Side-chain changes in a minibinder against a Flavobacteriales protein

A tryptophan on a target helix marks one end of the binding site, which continues across leucines, isoleucines and tyrosines bordered by charged residues. The target is a large polyvalent protein-associated domain-containing protein from Flavobacteriales, possibly a single domain of it, and the binder is a helical minibinder of 77 residues. All structures and outcomes are computed, and none has been confirmed by experiment.

Target sequence: MQITEQKDLKAEELRTAIRSVMTRVAQKYGAGSARYANYGSDSLAKQNDADLLVTAKRVVRVGTANLNDLAGEGLQVSHLNKITELNDEFNDLLIEQKLKIGERDIQQEDRVEDGNKIYMLLTKYTQTGQDIWESSDVAKYNDYIIYNTPSGEEPPEDPQL

Starting binder sequence: MSEEERRERRERLSRRVREFIREEVRRRLERMIREGATEAQVDSLEELFEQLRKVPGFRDIAEEFEEELEEIRRRVR

This is the structural model for those sequences.
Amino acid sequence: MQITEQKDLKAEELRTAIRSVMTRVAQKYGAGSARYANYGSDSLAKQNDADLLVTAKRVVRVGTANLNDLAGEGLQVSHLNKITELNDEFNDLLIEQKLKIGERDIQQEDRVEDGNKIYMLLTKYTQTGQDIWESSDVAKYNDYIIYNTPSGEEPPEDPQL
Amino acid sequence: MSEEERRERRERLSRRVREFIREEVRRRLERMIREGATEAQVDSLEELFEQLRKVPGFRDIAEEFEEELEEIRRRVR
């Protein structure tokens, strides 16, 4: 509940920072232009959390590519860096929310073991580990990859043959 | 929030992820030791340990509990 509130406040900070950039983009190209639409900020206020993360990255990428073109409208790299910083913080809060929900669900469910449930948890938490480090530390991100045995390793002997 | 504070938060979240997996493995082993296990349950747990070994961040969890798993396998016979 408190983490959900923090996440929602961070999302709105992020939207505000994106809108500041998009105001400059509209000044340069017009809000109805294809150049404006390429930033992917349509319906920003109604985007869900996952879409907002993606939009923020796209605005930074496209804004960086157009930085010189938008200099006359006052766009600075610091505006784009602020979006990245807020998006990283937003992503961290989303991960914390996911972990808190997972902790609650595990505590509420029957603890009698089911092999499929453990596999589902392993899959979920390797993905969560990847999500934590995806943009910040490739070595730590790699700690949560499932490394399958390469093709060509000796198959186990079949004891029934 | 500073880069150092963000990294500390991510380290903390990462430890929570590892602890969830460790606690689920521990609870399952303790239950099997206490109550016994079917052949199918042991097969499933051995497969889980194989998967844990494929994930560098979880490999030490499989190593930590390998002796308990082997003892449970012996009891099923």

The binder's first helix runs from target Trp133 past Tyr125 to Ile118, while its second helix and the following loop lie along target Leu122 and Asp143 to Tyr147. Each candidate is made from the running best, initially the starting binder, and compared with it.

A change is made to the binder: Gly57Tyr. The predicted outcome for binding is a decline. This loop glycine forms a backbone-to-backbone hydrogen bond with target Asp143. With tyrosine the binder cannot be placed reliably, perhaps because the ring is too bulky for so close an approach.

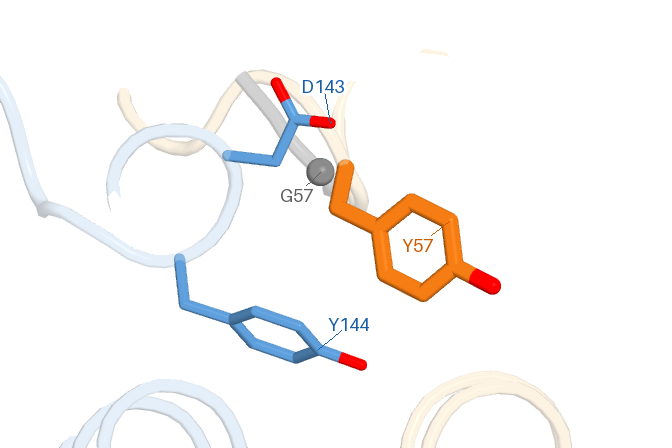
Gly57Tyr beside target Asp143 and Tyr144, with the old side chain gray, the new one orange and target residues blue. Here and below, any dashes link polar atoms that lie close in one sampled model; a bond that most other predictions lack is treated as absent in the text.

Benchmarked against the running best, the Ser14Pro variant ranks far lower for predicted binding. The serine rests against target Trp133, whereas the proline variant has no dependable binding position. Proline lacks a backbone amide hydrogen and probably distorts the first helix.

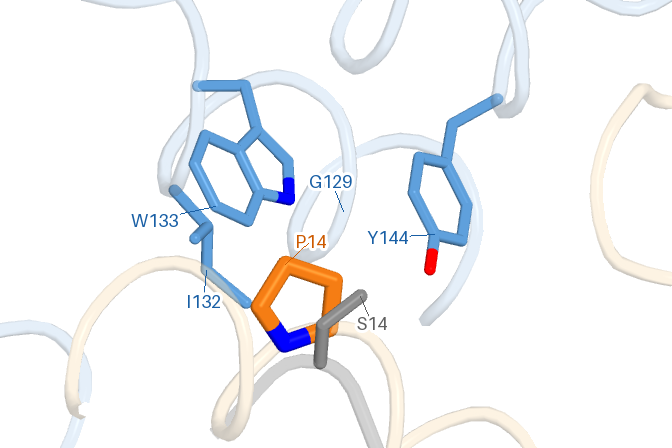
Ser14Pro laid onto the earlier design's pose, near target Ile132, Trp133 and Tyr144.

The model says Val55Leu weakens the interface. The loop valine nestles among target Thr126, Tyr144 and Ile146, and with leucine the docking becomes uncertain. Leucine is equally hydrophobic but branches farther from the backbone, so shape is the likely difficulty.

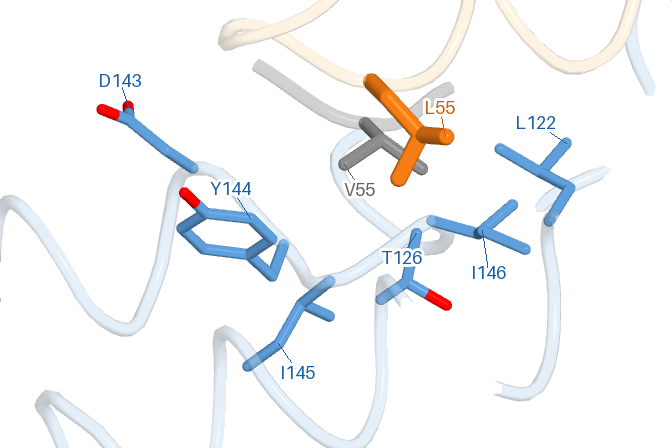
Val55Leu among target Thr126, Tyr144 and Ile146.

The next candidate carries Arg7Glu + Lys54Arg, and predicted binding is about unchanged. In the first helix, position 7 trades a salt bridge with target Asp137 for one with Lys140, so either charge meets one partner and one like charge. Binder Arg54, in the second helix, keeps the backbone hydrogen bond to target Tyr147. Neither change is retained.

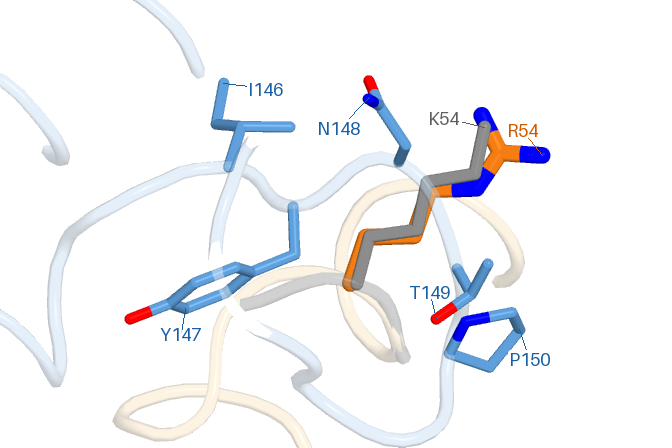
Lys54Arg beside target Ile146, Tyr147 and Pro150.

Set against the running best, Phe20Ile ranks far higher for predicted binding. The phenylalanine, midway along the first helix, touches target Glu103 and Tyr125; isoleucine keeps both and adds Leu99 and Gly102. Binder Glu23 and Arg27 also reach target Ile106, suggesting that the smaller side chain lets the helix settle closer. This becomes the running best.

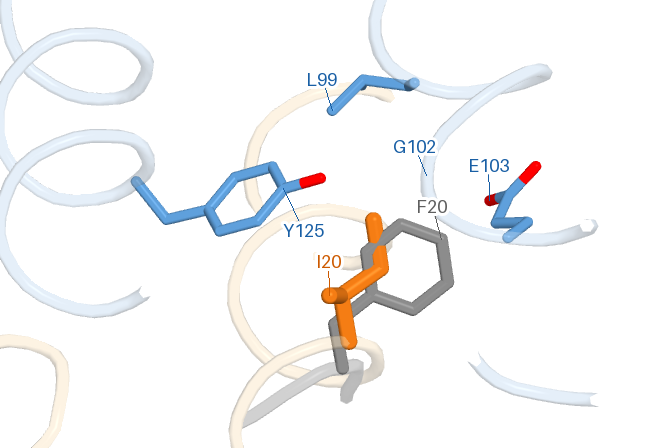
Phe20Ile among target Leu99, Gly102, Glu103 and Tyr125.

According to the model, Leu48Phe + Phe58Leu strengthens the interface. In the second helix, position 48 extends its contact from target Ile118 to Tyr119 and Leu122. In the loop, Leu58 only grazes target Leu122, Thr126 and Tyr144, which phenylalanine covered, while binder Ser14 gains hydrogen bonds to Tyr144. Both changes are carried forward.

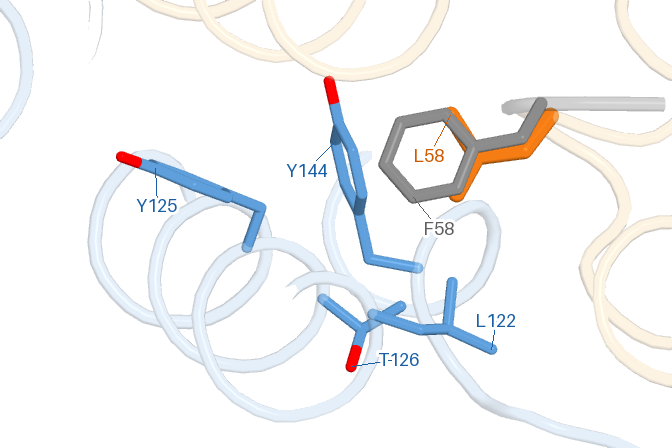
Phe58Leu near target Leu122, Tyr125, Thr126 and Tyr144.

The binder then receives the reversal Leu58Phe, with essentially no change in predicted binding. The ring recovers its packing, but binder Ser14 loses its bonds to target Tyr144, a possible trade-off. The preceding gain therefore appears to come from Phe48. Leu58 stays.

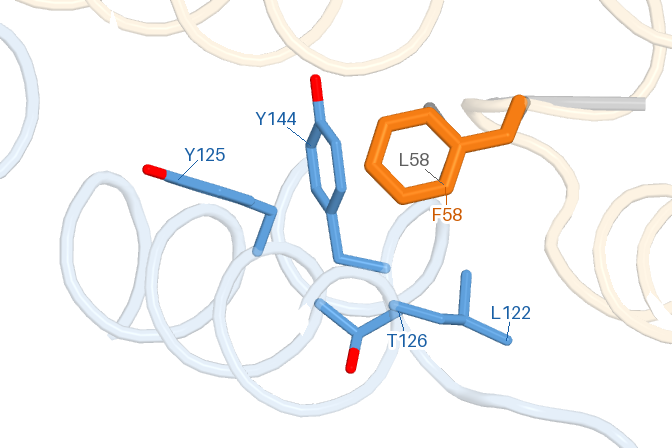
Leu58Phe near target Leu122, Tyr125, Thr126 and Tyr144.

Compared with the running best, Val17Leu + Ile21Met + Val55Ile ranks higher for predicted binding. In the first helix, Leu17 keeps target Tyr125, Thr128 and Tyr144 but leaves Leu99, and position 21 shifts from Tyr125 to Ile118 and Leu122. Binder Ile55 adds target Leu122 while preserving valine's branching near the backbone. The hydrophobic surface may be better filled, though no single change can be credited. All three enter the running best.

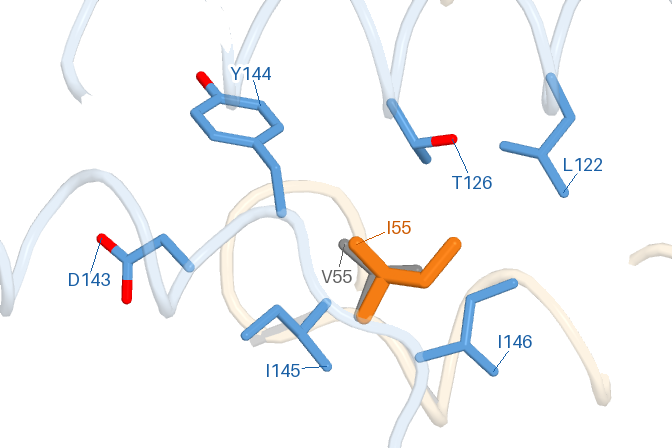
Val55Ile among target Leu122, Thr126, Tyr144 and Ile146.

In the model, Ser14Ala + Arg28Tyr greatly weakens the interface. Alanine cannot make the serine's hydrogen bond to target Tyr144 and hardly reaches Trp133. Farther along the first helix, Tyr28 touches target Val112 and Ile118 but lacks the arginine's hydrogen bond to the Asp114 backbone. Either loss could contribute.

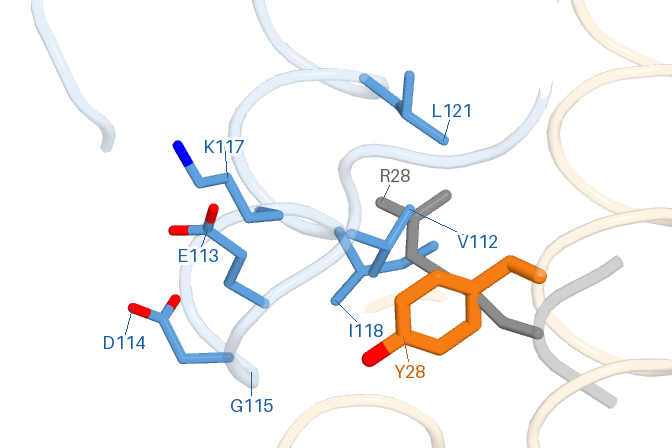
Arg28Tyr near target Val112, Asp114 and Ile118.

Three changes are made to the first helix: Arg6Lys + Arg27Asp + Arg31Gln. Predicted binding declines. Position 6 has no lasting target contact in either form. Binder Asp27 gives up a salt bridge with target Glu113 and hydrogen bonds to the Ile106 and Gln108 backbones, and Gln31 loses a bond to the Glu113 backbone. Making the binder more negative beside this largely acidic loop may be the cost.

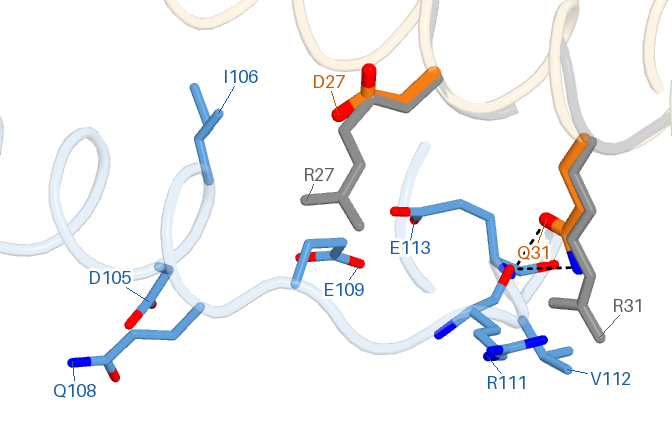
Arg27Asp + Arg31Gln near target Ile106, Gln108 and Glu113.

Benchmarked alone, Arg28Tyr ranks far below the running best for predicted binding. The tyrosine bonds to the backbone of target Gly115 instead of Asp114, while binder Met21 loses target Ile118 and binder Arg7 loses Trp133. The ring seems to displace the helix. This change suffices to explain the earlier decline with Ser14Ala, whose own effect remains unknown.

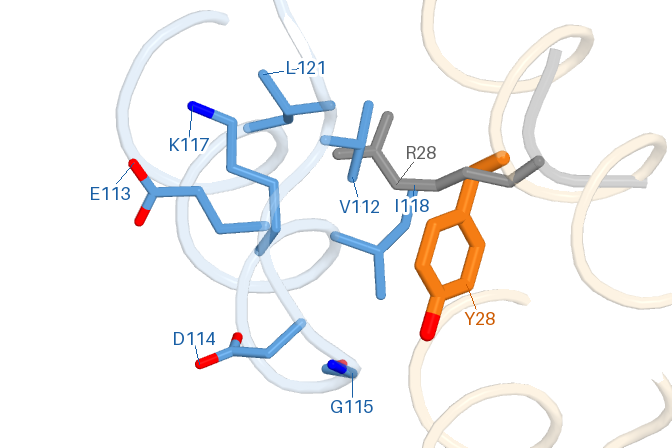
Arg28Tyr near target Asp114, Gly115 and Ile118.

The model indicates that Glu24Ala sharply weakens the interface. This first-helix glutamate lies against target Ile106 and Leu121 and forms a salt bridge with Arg111. Alanine touches Ile106 and Ile118 but offers no charge, probably leaving the target arginine unpaired beside binder Arg27 and Arg28.

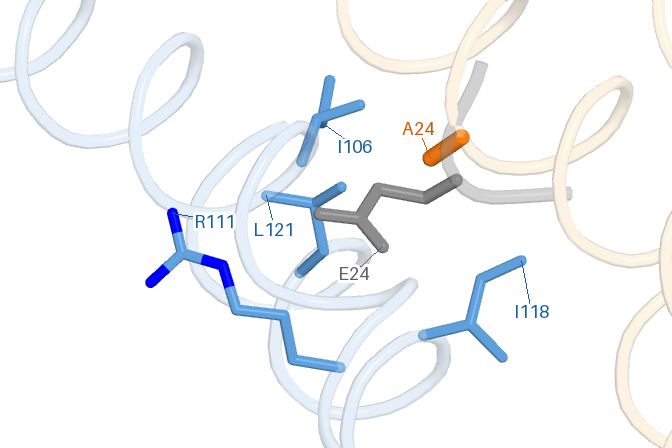
Glu24Ala among target Ile106, Arg111, Ile118 and Leu121.

A pair of changes is made to the second helix: Gln51Ser + Arg53Gln. Predicted binding stays about level. Position 51 only brushes target Leu122 before and after, and position 53 loses a faint contact with target Ser151 and Gly152. Both appear peripheral, and neither change is kept.

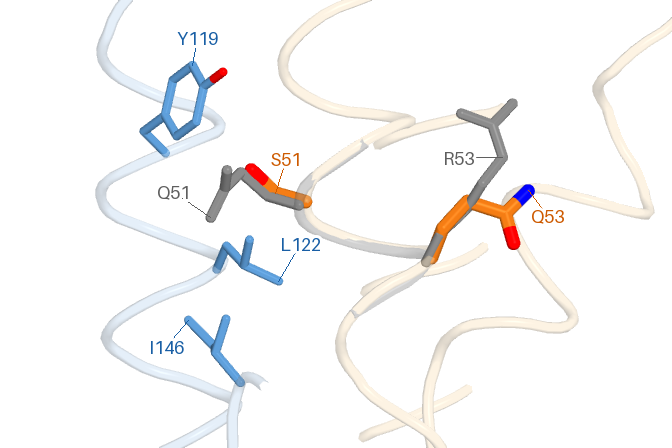
Gln51Ser + Arg53Gln with target Tyr119, Leu122 and Ile146.

Measured against the running best in the model, Gly57Ala ranks about equally for binding. Alanine preserves the backbone bond to target Asp143 and adds contact with Asp143 and Tyr144, while binder Leu58 slips off Tyr144. A methyl group evidently fits where tyrosine did not, but glycine stays.

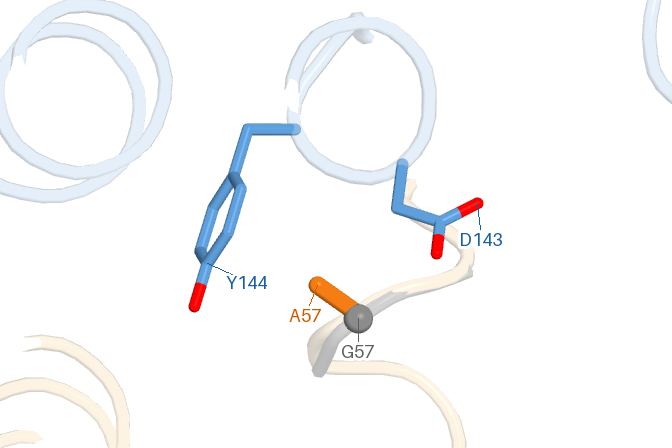
Gly57Ala beside target Asp143 and Tyr144.

The model says Arg59Met leaves the interface about as strong. This third-helix arginine skims target Ser151 to Glu153, and methionine makes no persistent contact, so little seems at stake. The change is not adopted.

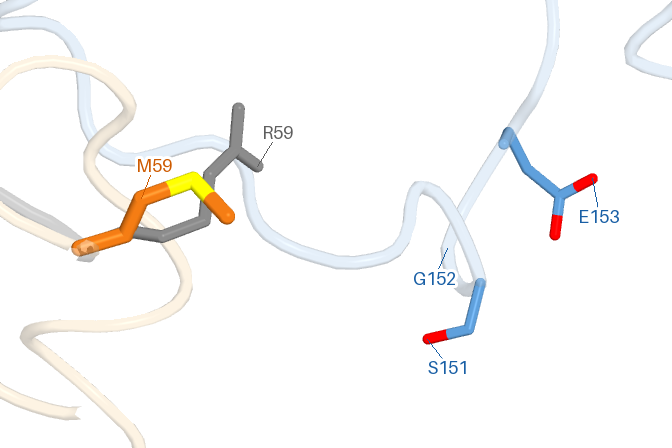
Arg59Met near target Ser151, Gly152 and Glu153.

Another change is made to the binder: Gln51Arg. The predicted outcome is no appreciable difference in binding. Glutamine is only loosely near target Leu122 and Ile146, whereas arginine lies against Tyr119 without forming a salt bridge. Glutamine remains.

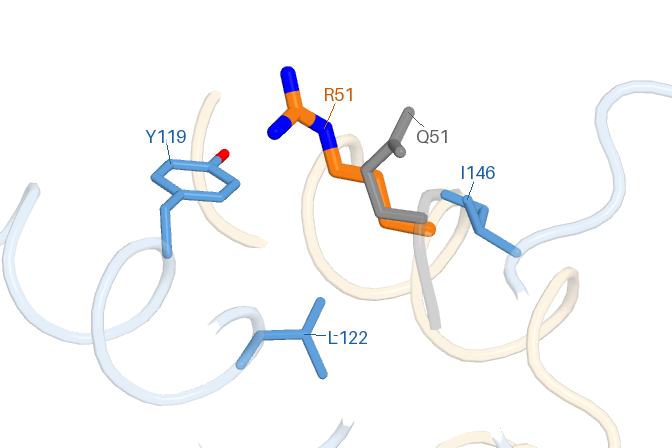
Gln51Arg near target Tyr119, Leu122 and Ile146.

Relative to the running best, Arg31Tyr + Ile55Met ranks far lower for predicted binding. Binder Tyr31 touches target Val112 and Glu113 but loses the backbone hydrogen bond, and the salt bridge from binder Glu24 to target Arg111 disappears. Binder Met55 has the same neighbors as isoleucine, so contacts reveal no fault there, although it lacks branching near the backbone. The two effects cannot be separated.

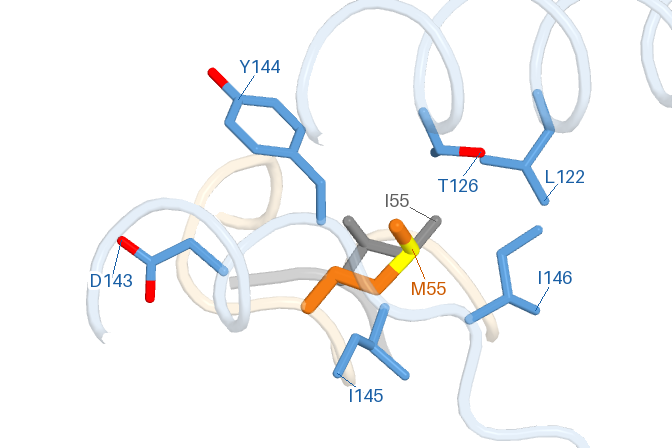
Ile55Met among target Leu122, Thr126, Tyr144 and Ile146.

By the model's estimate, Arg18Glu + Arg27Leu leaves the interface about equally strong. Position 18 in the first helix loses only a marginal contact with target Tyr144. Binder Leu27 gives up the arginine's hydrogen bonds and its salt bridge with target Glu113, so these seem dispensable. The earlier decline with Asp27 more likely reflects its negative charge or the loss of binder Arg31. Neither change is kept.

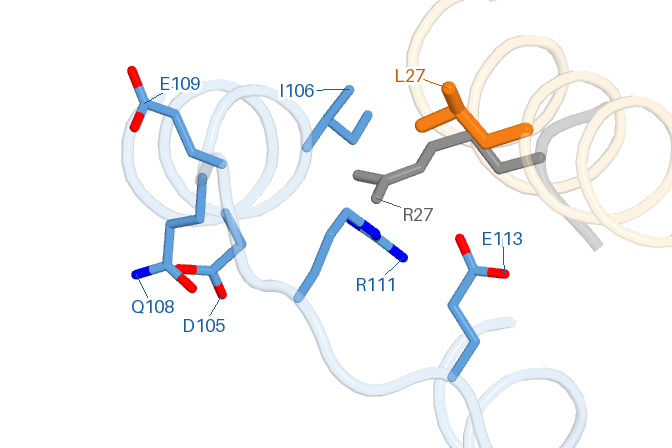
Arg27Leu near target Ile106, Arg111 and Glu113.

The best design overall carries Val17Leu + Phe20Ile + Ile21Met + Leu48Phe + Val55Ile + Phe58Leu. It ranks far above the start for predicted binding, with a confidently modelled interface.

Final binder sequence: MSEEERRERRERLSRRLREIMREEVRRRLERMIREGATEAQVDSLEEFFEQLRKIPGLRDIAEEFEEELEEIRRRVR

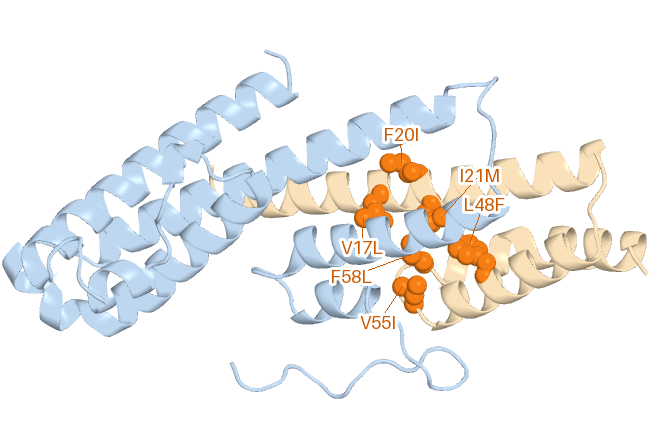
The final complex, with the target pale blue, the binder pale orange and side chains that differ from the start as orange spheres.

For this target, the predictions favor a closely fitted hydrophobic center. Binder position 20 prefers isoleucine to phenylalanine against target Leu99, Gly102 and Tyr125, and position 48 prefers phenylalanine over target Ile118, Tyr119 and Leu122. Binder Leu17, Met21 and Ile55 are favored as a set. The loop does best with isoleucine or valine at 55 and a small residue at 57, with backbone bonds to target Asp143 and Tyr147.

Around that center, the predictions favor binder Glu24 opposite target Arg111, arginine at 28 and, less certainly, arginine at 31. Binder Arg10, Glu11, Leu13 and Ser14 cover target Ile132 and Trp133, while positions 7, 18, 51, 53, 54, 58 and 59 tolerate the alternatives tried. The predictions disfavor proline at 14, alanine at 24, tyrosine at 28 or 57 and leucine at 55. Aspartate at 27, glutamine or tyrosine at 31 and methionine at 55 are suspect, but were tested only in combinations.